Mutations in a nanobody designed against a Bacillales DUF4160 domain-containing protein

The starting design was a 121-residue nanobody that lay across a helical stretch of its target, a DUF4160 domain-containing protein from Bacillales, with CDR3 reaching onto neighboring loops. All structures and mutational effects described here were computed, not measured.

Target sequence: MPKISEFGGISIYLYYNDHDPPHFHVIYSELRTRIEIMTGEYLREDKPLPRTKEKDVIMWLDIHKGDMIKAWYECRCKEAPRKIPPLY

Starting nanobody: QVQLVESGGGLVQAGGSLRLSCAASGYTSNTIYNGWFRQAPGKEREGVAAMSLDGSSTLYADSVKGRFTISRDKGKNTVYLQMDSLKPEDTATYYCAARERTERYGFSIQWGQGTQVTVSS

The two are predicted to dock like this:
């Protein structure tokens, strides 16, 4: 499970063998949640991040969405995904 | 519902500058950030710059970092994108955007109609 970015105590991960739709994993403290790349929506029944961290992740995602999608497909091809610059 | 109107696009020579404006109205407590996106012909729309509604956070795409500056006029609900050291690859339709929370922890994005920026070599 490669870590593709990290900021503000948030860790962003992709899985090599994950299923559609394209999504990423967010770890913040004990919270683990999943967000769909194209929409920024949490996957079904996943717990939301705290409001401040959610804002950070969504801003970061929207600026880096193209690279996030490319990293998803790099994982589907069993290649090391690109790293993505942190929010700060 | 947020409404967004862009202006300030045009034709400029490489190395030049432009300042885009986005007149915004209808912000709510659900509005997360204002941003600028761009779309060149045959390419997907991409994020360029974003600023949180309170102005505490800004973020830029690597391709524009150090050349573009997002800012806002607190009193007029206007968001700006100052574009310096323009390159032909910056040629695109530029869209002002607002990201808003919806119910059930979902989000929507509101788009302006776009303003064309053309950078000639």
């Amino acid at each position: 499970m490669p870590k593709i970015s990290e900021f503000g105590g948030i860790s962003i991960y992709l899985y090599y063998n994950d299923h559609d739709p394209p999504h990423f994993h967010v770890i913040y403290s004990e919270l683990r949640t999943r967000i769909e790349i194209m929409t920024g929506e949490y996957l079904r029944e996943d717990k939301p991040l705290p409001r401040t961290k959610e804002k950070d992740v969504i801003m970061w995602l929207d600026i880096h969405k193209g690279d996030m999608i490319k990293a998803w497909y790099e994982c589907r091809c069993k290649e090391a995904p690109r790293k993505i610059p942190p929010l700060y | 519902q947020v409404q967004l109107v862009e202006s300030g696009g045009g034709l400029v020579q490489a190395g030049g500058s432009l300042r885009l404006s986005c007149a915004a109205s209808g912000y709510t407590s659900n509005t997360i950030y204002n941003g600028w996106f761009r779309q060149a012909p045959g390419k997907e729309r991409e994020g360029v710059a974003a600023m949180s509604l309170d102005g505490s956070s800004t973020l830029y795409a690597d391709s524009v970092k150090g050349r573009f500056t997002i800012s806002r006029d607190k009193g007029k609900n206007t968001v700006y994108l100052q574009m310096d050291s323009l390159k032909p690859e910056d040629t695109a339709t530029y869209y002002c955007a607002a990201r808003e929370r919806t119910e059930r922890y979902g989000f929507s994005i509101q788009w302006g109609q776009g303003t064309q920026v053309t950078v000639s070599s």

Residues are numbered sequentially along each chain, not by an antibody scheme. In CDR1, Ile32 rested on target Lys55, while Tyr33 touched target Met59 and hydrogen-bonded to Asp62. In CDR2, Ala50 and Leu59 shared a hydrophobic patch formed by target Met59, Trp60, Ile63 and Leu87. In CDR3, Arg99 and Arg101 formed salt bridges with target Asp62 and Glu54, respectively. Binder Tyr105 lay against target Tyr42 and Pro48, and Phe107 against Gly40, Glu54 and Ile58. This design served as the first lead.

1. Binding after S57T, in CDR2, was predicted to be stronger. The serine had only grazed target Met59, whereas threonine packed against both Met59 and Leu87. Its extra methyl group probably extended coverage of the hydrophobic patch while preserving the hydroxyl. This candidate became the current lead.

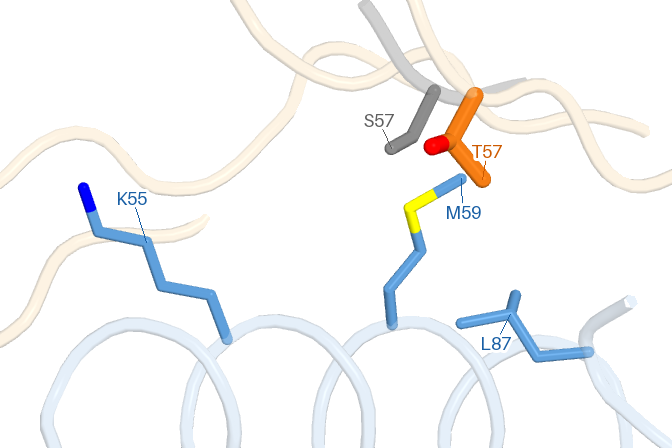
S57T near target Lys55, Met59 and Leu87, with the old side chain gray, the new one orange and target residues blue. Each close-up shows one of several predicted models, with close polar atoms joined by dashes; the text goes by what most predictions agree on, which may be fewer bonds.

2. Adding S29D and F107M was expected to tighten binding. In CDR1, residue 29 kept its backbone hydrogen bond to target Arg51. In CDR3, methionine retained the phenylalanine's contacts and added target Glu41, perhaps because a flexible chain followed the surface more closely. Binder Thr57 also gained a hydrogen bond to target Lys55. The contributions could not be separated, and both mutations were carried forward.

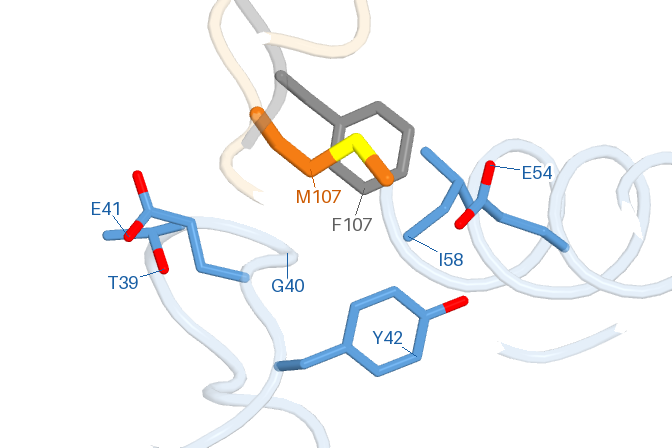
F107M with target Gly40, Glu41, Glu54 and Ile58.

3. All told, the Y105S candidate was predicted to bind about as well as the current lead. Serine at this CDR3 position scarcely reached target Tyr42 and Pro48, where the tyrosine had packed, suggesting that the ring contributed little. The lead was unchanged.

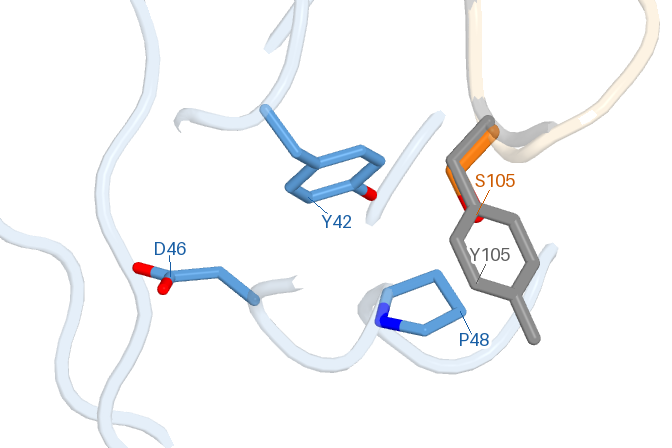
Y105S with target Tyr42, Asp46 and Pro48.

4. Predicted binding after S56E and T57Y, both in CDR2, was far weaker. Neither serine nor glutamate at 56 made a steady contact. Tyr57 reached target Tyr88 but gave up the threonine's packing on Met59 and Leu87 and its hydrogen bond to Lys55. The ring may have been too large for that site, although an effect of the new charge could not be excluded. Both were dropped.

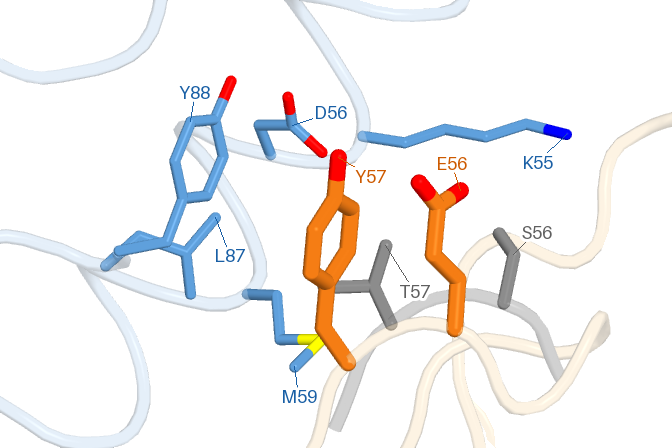
T57Y and S56E with target Lys55, Asp56, Met59, Leu87 and Tyr88.

5. Introducing Y33D and G106F was expected to weaken binding greatly, and the pair was discarded. No reliable pose emerged. In the current lead, Tyr33 lay on target Ile58, Met59 and Asp62 and hydrogen-bonded to the last, so aspartate would plausibly lose that packing and face a like charge. Gly106 in CDR3 had only brushed target Glu41, but a bulky replacement might have distorted the loop.

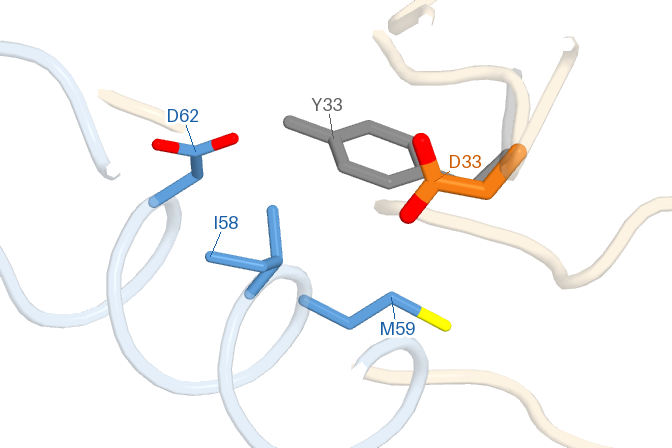
Y33D, laid onto the earlier design's pose, with target Ile58, Met59 and Asp62.

6. The candidate with Y33M and R101E bound far more weakly in the prediction and was rejected. Its placement was also uncertain. Methionine lacked the hydroxyl that binder Tyr33 could offer target Asp62, and glutamate at 101 would turn the salt bridge with target Glu54 into a repulsion. Either could have accounted for the result.

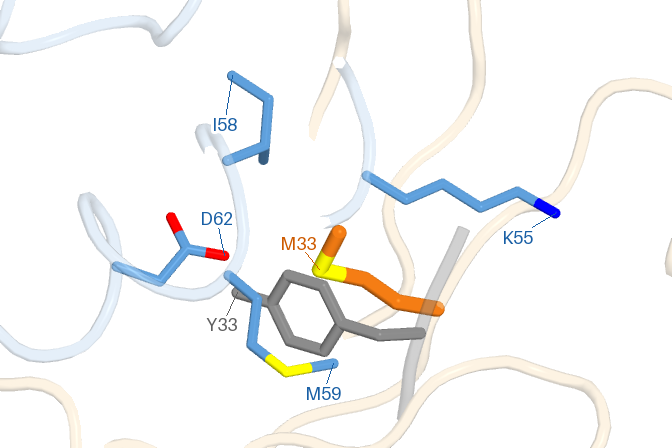
Y33M with target Lys55, Ile58, Met59 and Asp62.

7. Binding after T57I and the reversion M107F was computed to be weaker. Ile57 kept target Met59 and Leu87 and added Tyr88, but could not hydrogen-bond to Lys55. Phe107 lacked the methionine's contact with target Glu41, and binder Tyr33 came away from target Ile58. Added hydrophobic bulk apparently did not compensate, so the current lead stood.

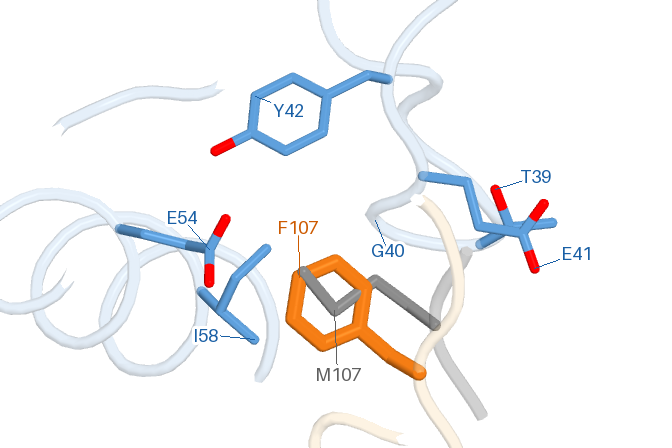
M107F with target Gly40, Glu41, Glu54 and Ile58.

8. Combining D29S with T58A was expected to make little difference to binding. Ser29 kept the hydrogen bond to target Arg51, as befitted a backbone interaction. In CDR2, alanine lost only the threonine's marginal contact with target Met59. The bond from binder Thr57 to target Lys55 also disappeared without evident cost. Neither mutation was retained.

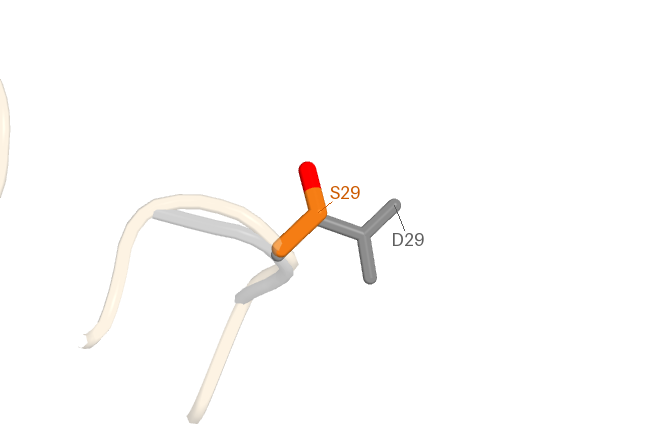
D29S, with no target residue close enough to be drawn.

9. Overall, the I32Y candidate matched the current lead in predicted binding. Like isoleucine, tyrosine packed on target Lys55, and it added hydrogen bonds to Arg51 and Glu54. Binder Ser52 and Thr57 meanwhile lost contact with that lysine. These losses, or the cost of stripping water from exposed polar groups, may have offset the gain. Isoleucine stayed.

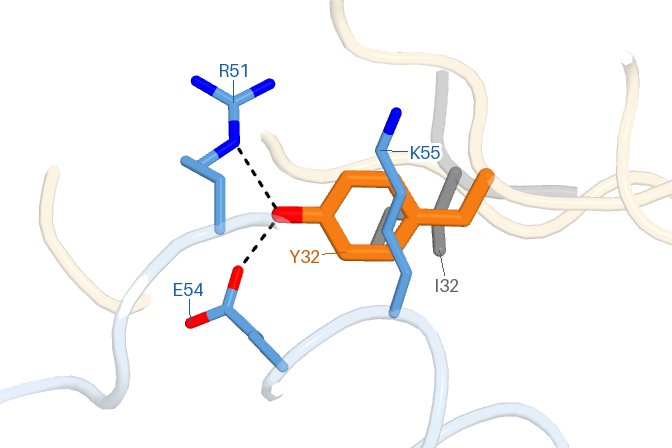
I32Y with target Arg51, Glu54 and Lys55.

10. Modelled binding after Y33I and Y105L was much weaker, and the pose shifted. Ile33 packed on target Lys55, Ile58 and Met59 but no longer engaged Asp62, while Leu105 left Tyr42 and Pro48 for Glu41. Because serine had been tolerated at 105, losing Tyr33 was a plausible cause, though not an isolated one. The pair was set aside.

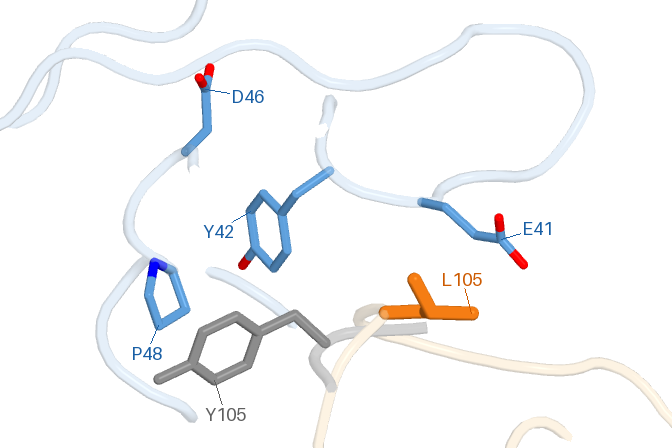
Y105L with target Glu41, Tyr42, Asp46 and Pro48.

11. Adding D29E and M51V left expected binding about the same. Glu29 lost the backbone hydrogen bond and only skimmed target Arg51. In CDR2, valine at 51 was as remote from target Met59 as methionine had been. Both positions appeared peripheral, and the current lead was kept.

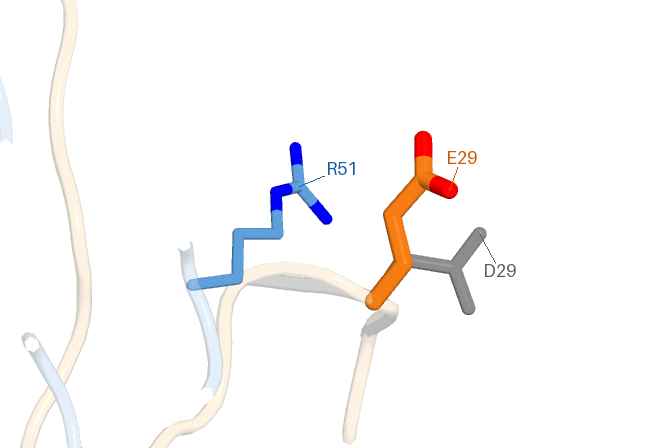
D29E with target Arg51.

12. The candidate carrying L59Q and G106L was predicted to bind far more weakly. Gln59 still touched target Ile63 and Leu87 and hydrogen-bonded to His64, but lost the leucine's contact with Trp60. Leu106 pressed against target Glu41, which glycine had hardly reached. A polar amide in the hydrophobic patch, a strained CDR3, or both could have been responsible. Neither mutation advanced.

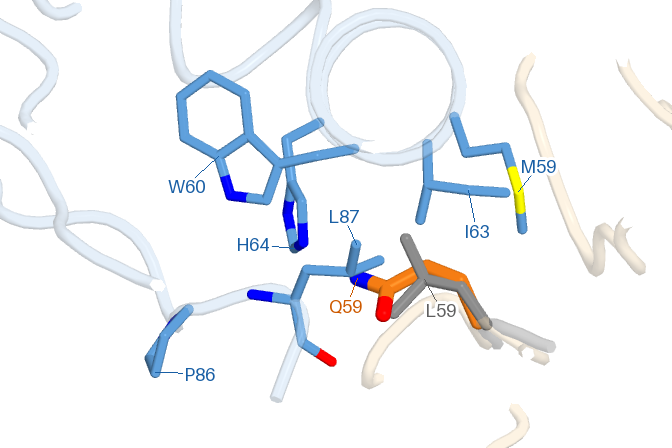
L59Q with target Met59, Trp60, Ile63, His64 and Leu87.

13. Binding after N30I and R101H was predicted to be weaker. Residue 30, in CDR1, remained at the fringe of target Arg51. His101 replaced the salt bridge to target Glu54 with a hydrogen bond and no longer packed on Arg51. The shorter, largely neutral side chain probably paired less well with the glutamate, despite relieving the like-charge contact with Arg51. Both were discarded.

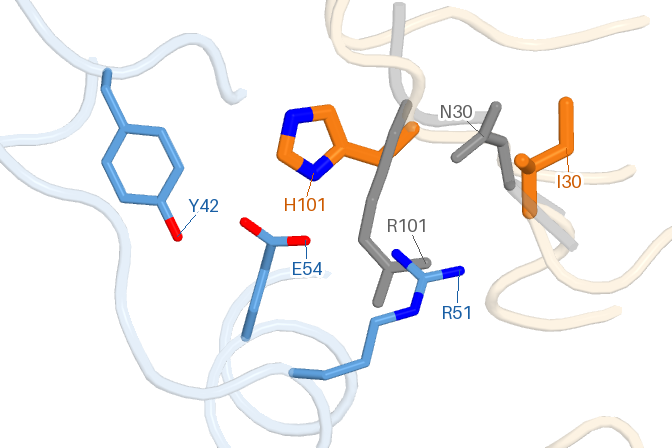
R101H and N30I with target Tyr42, Arg51 and Glu54.

14. Introducing Y105I was expected to weaken binding, so tyrosine stayed. Isoleucine lost the packing on target Tyr42 and Pro48, only brushing Glu41 and Tyr42. Serine had lost the same packing without penalty, so these contacts did not explain the result. The β-branched side chain may have disturbed CDR3, where Arg101 also lost its packing against target Arg51.

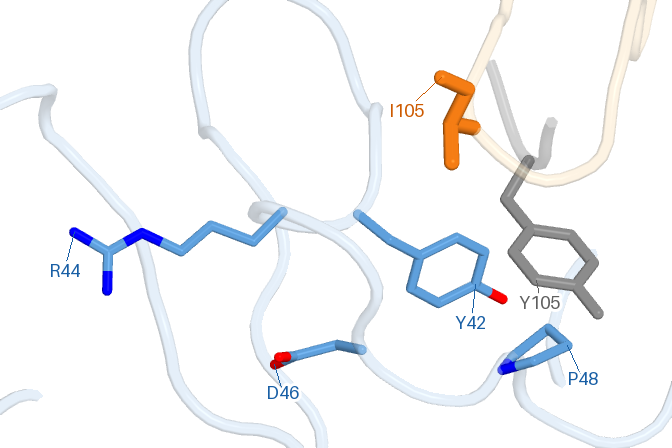
Y105I with target Tyr42, Arg44, Asp46 and Pro48.

15. On balance, the S52A candidate bound no differently in the prediction. This CDR2 residue moved its contact from target Lys55 to Met59, while binder Ser56 gained a hydrogen bond to the lysine. The hydroxyl at 52 thus seemed dispensable, and the current lead remained.

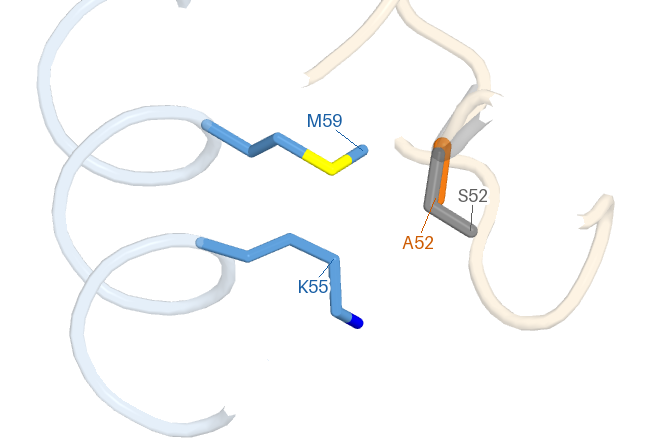
S52A with target Lys55 and Met59.

16. Computed binding after I32L and I109M was stronger. Leu32 kept the contact with target Lys55 and also reached Ile58, plausibly because leucine branches farther from the backbone. Residue 109, in CDR3, stayed on the margin of target Asp62. Binder Ala50 and Leu59 regained packing on target Met59, and Met107 added a backbone hydrogen bond to target Glu41, although Thr57 lost its bond to Lys55. Neither mutation was tested alone, and both entered the current lead.

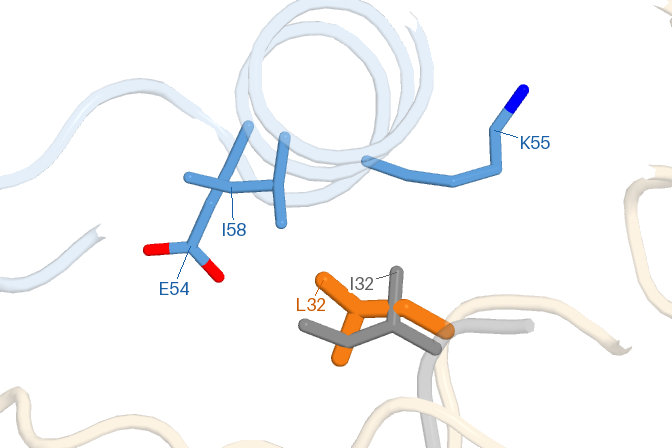
I32L with target Glu54, Lys55 and Ile58.

17. Adding L59F was expected to weaken binding sharply. Phenylalanine kept target Ile63 and Leu87 and touched His64, but lost Met59 and Trp60, while binder Ala50 separated from Ile63. The rigid ring apparently could not settle into the patch as leucine had, indicating that shape mattered as well as hydrophobicity. Leucine was retained.

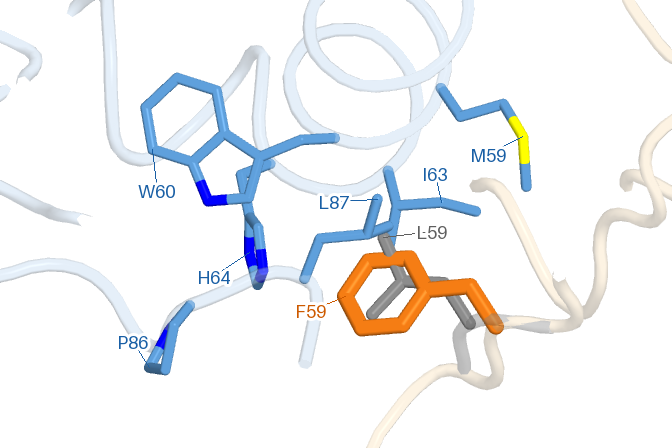
L59F with target Met59, Trp60, Ile63, His64 and Leu87.

18. All told, the S52E candidate was predicted to bind much like the current lead. Glutamate kept the contact with target Lys55 and added Met59, and binder Asp54 formed a salt bridge with the lysine. The new carboxylate also approached target Asp56, a repulsion that may have cancelled these gains. It was not adopted.

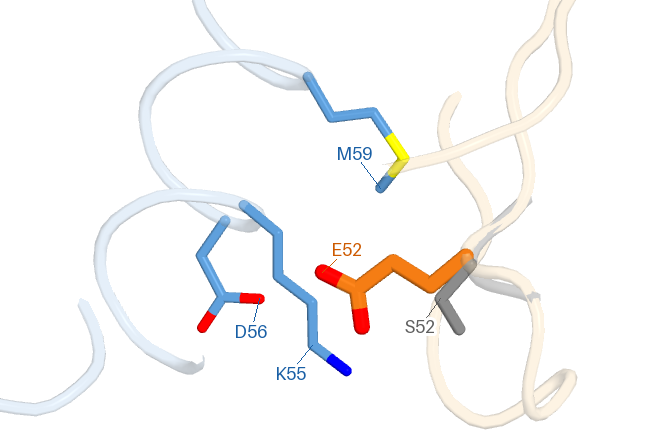
S52E with target Lys55, Asp56 and Met59.

19. Binding after Y105F was predicted to be about the same. Phenylalanine reproduced the tyrosine's packing on target Tyr42 and Pro48, suggesting that the hydroxyl added little. The lead did not change.

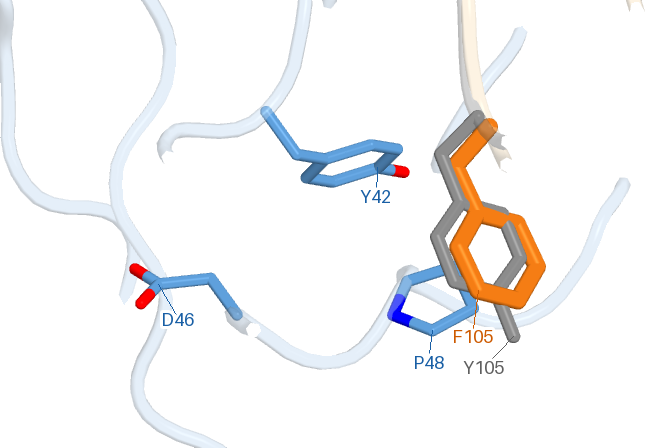
Y105F with target Tyr42, Asp46 and Pro48.

The best design was candidate 16, carrying S29D, I32L, S57T, F107M and I109M. Its interface was confidently modelled, and its predicted binding was far stronger than that of the starting design.

Final nanobody: QVQLVESGGGLVQAGGSLRLSCAASGYTDNTLYNGWFRQAPGKEREGVAAMSLDGSTTLYADSVKGRFTISRDKGKNTVYLQMDSLKPEDTATYYCAARERTERYGMSMQWGQGTQVTVSS

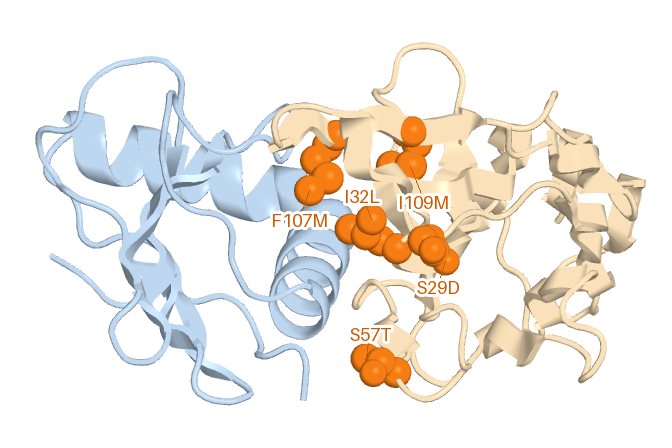
The final complex, with the target pale blue, the binder pale orange and side chains differing from the start as orange spheres.

The predictions favored close-fitting, medium-sized side chains on the target's hydrophobic surface. The evidence was clearest for binder Leu59 on target Met59, Trp60, Ile63 and Leu87, with Thr57 at the edge of that patch. Leu32 and Met107, both contacting target Ile58, were supported only in combination with other mutations. Around this core, the predictions favored keeping binder Tyr33 against target Asp62 and Arg101 against Glu54, although neither was varied alone. The salt bridge from binder Arg99 to target Asp62 was present in the final design but untested. Binder positions 29 and 52 were tolerant, and 105 accepted tyrosine, phenylalanine or serine. The predictions argued against phenylalanine at 59 and isoleucine at 105 and, from paired mutations only, against replacing Tyr33 or Arg101, glutamine at 59, and larger residues in place of Thr57 or Gly106.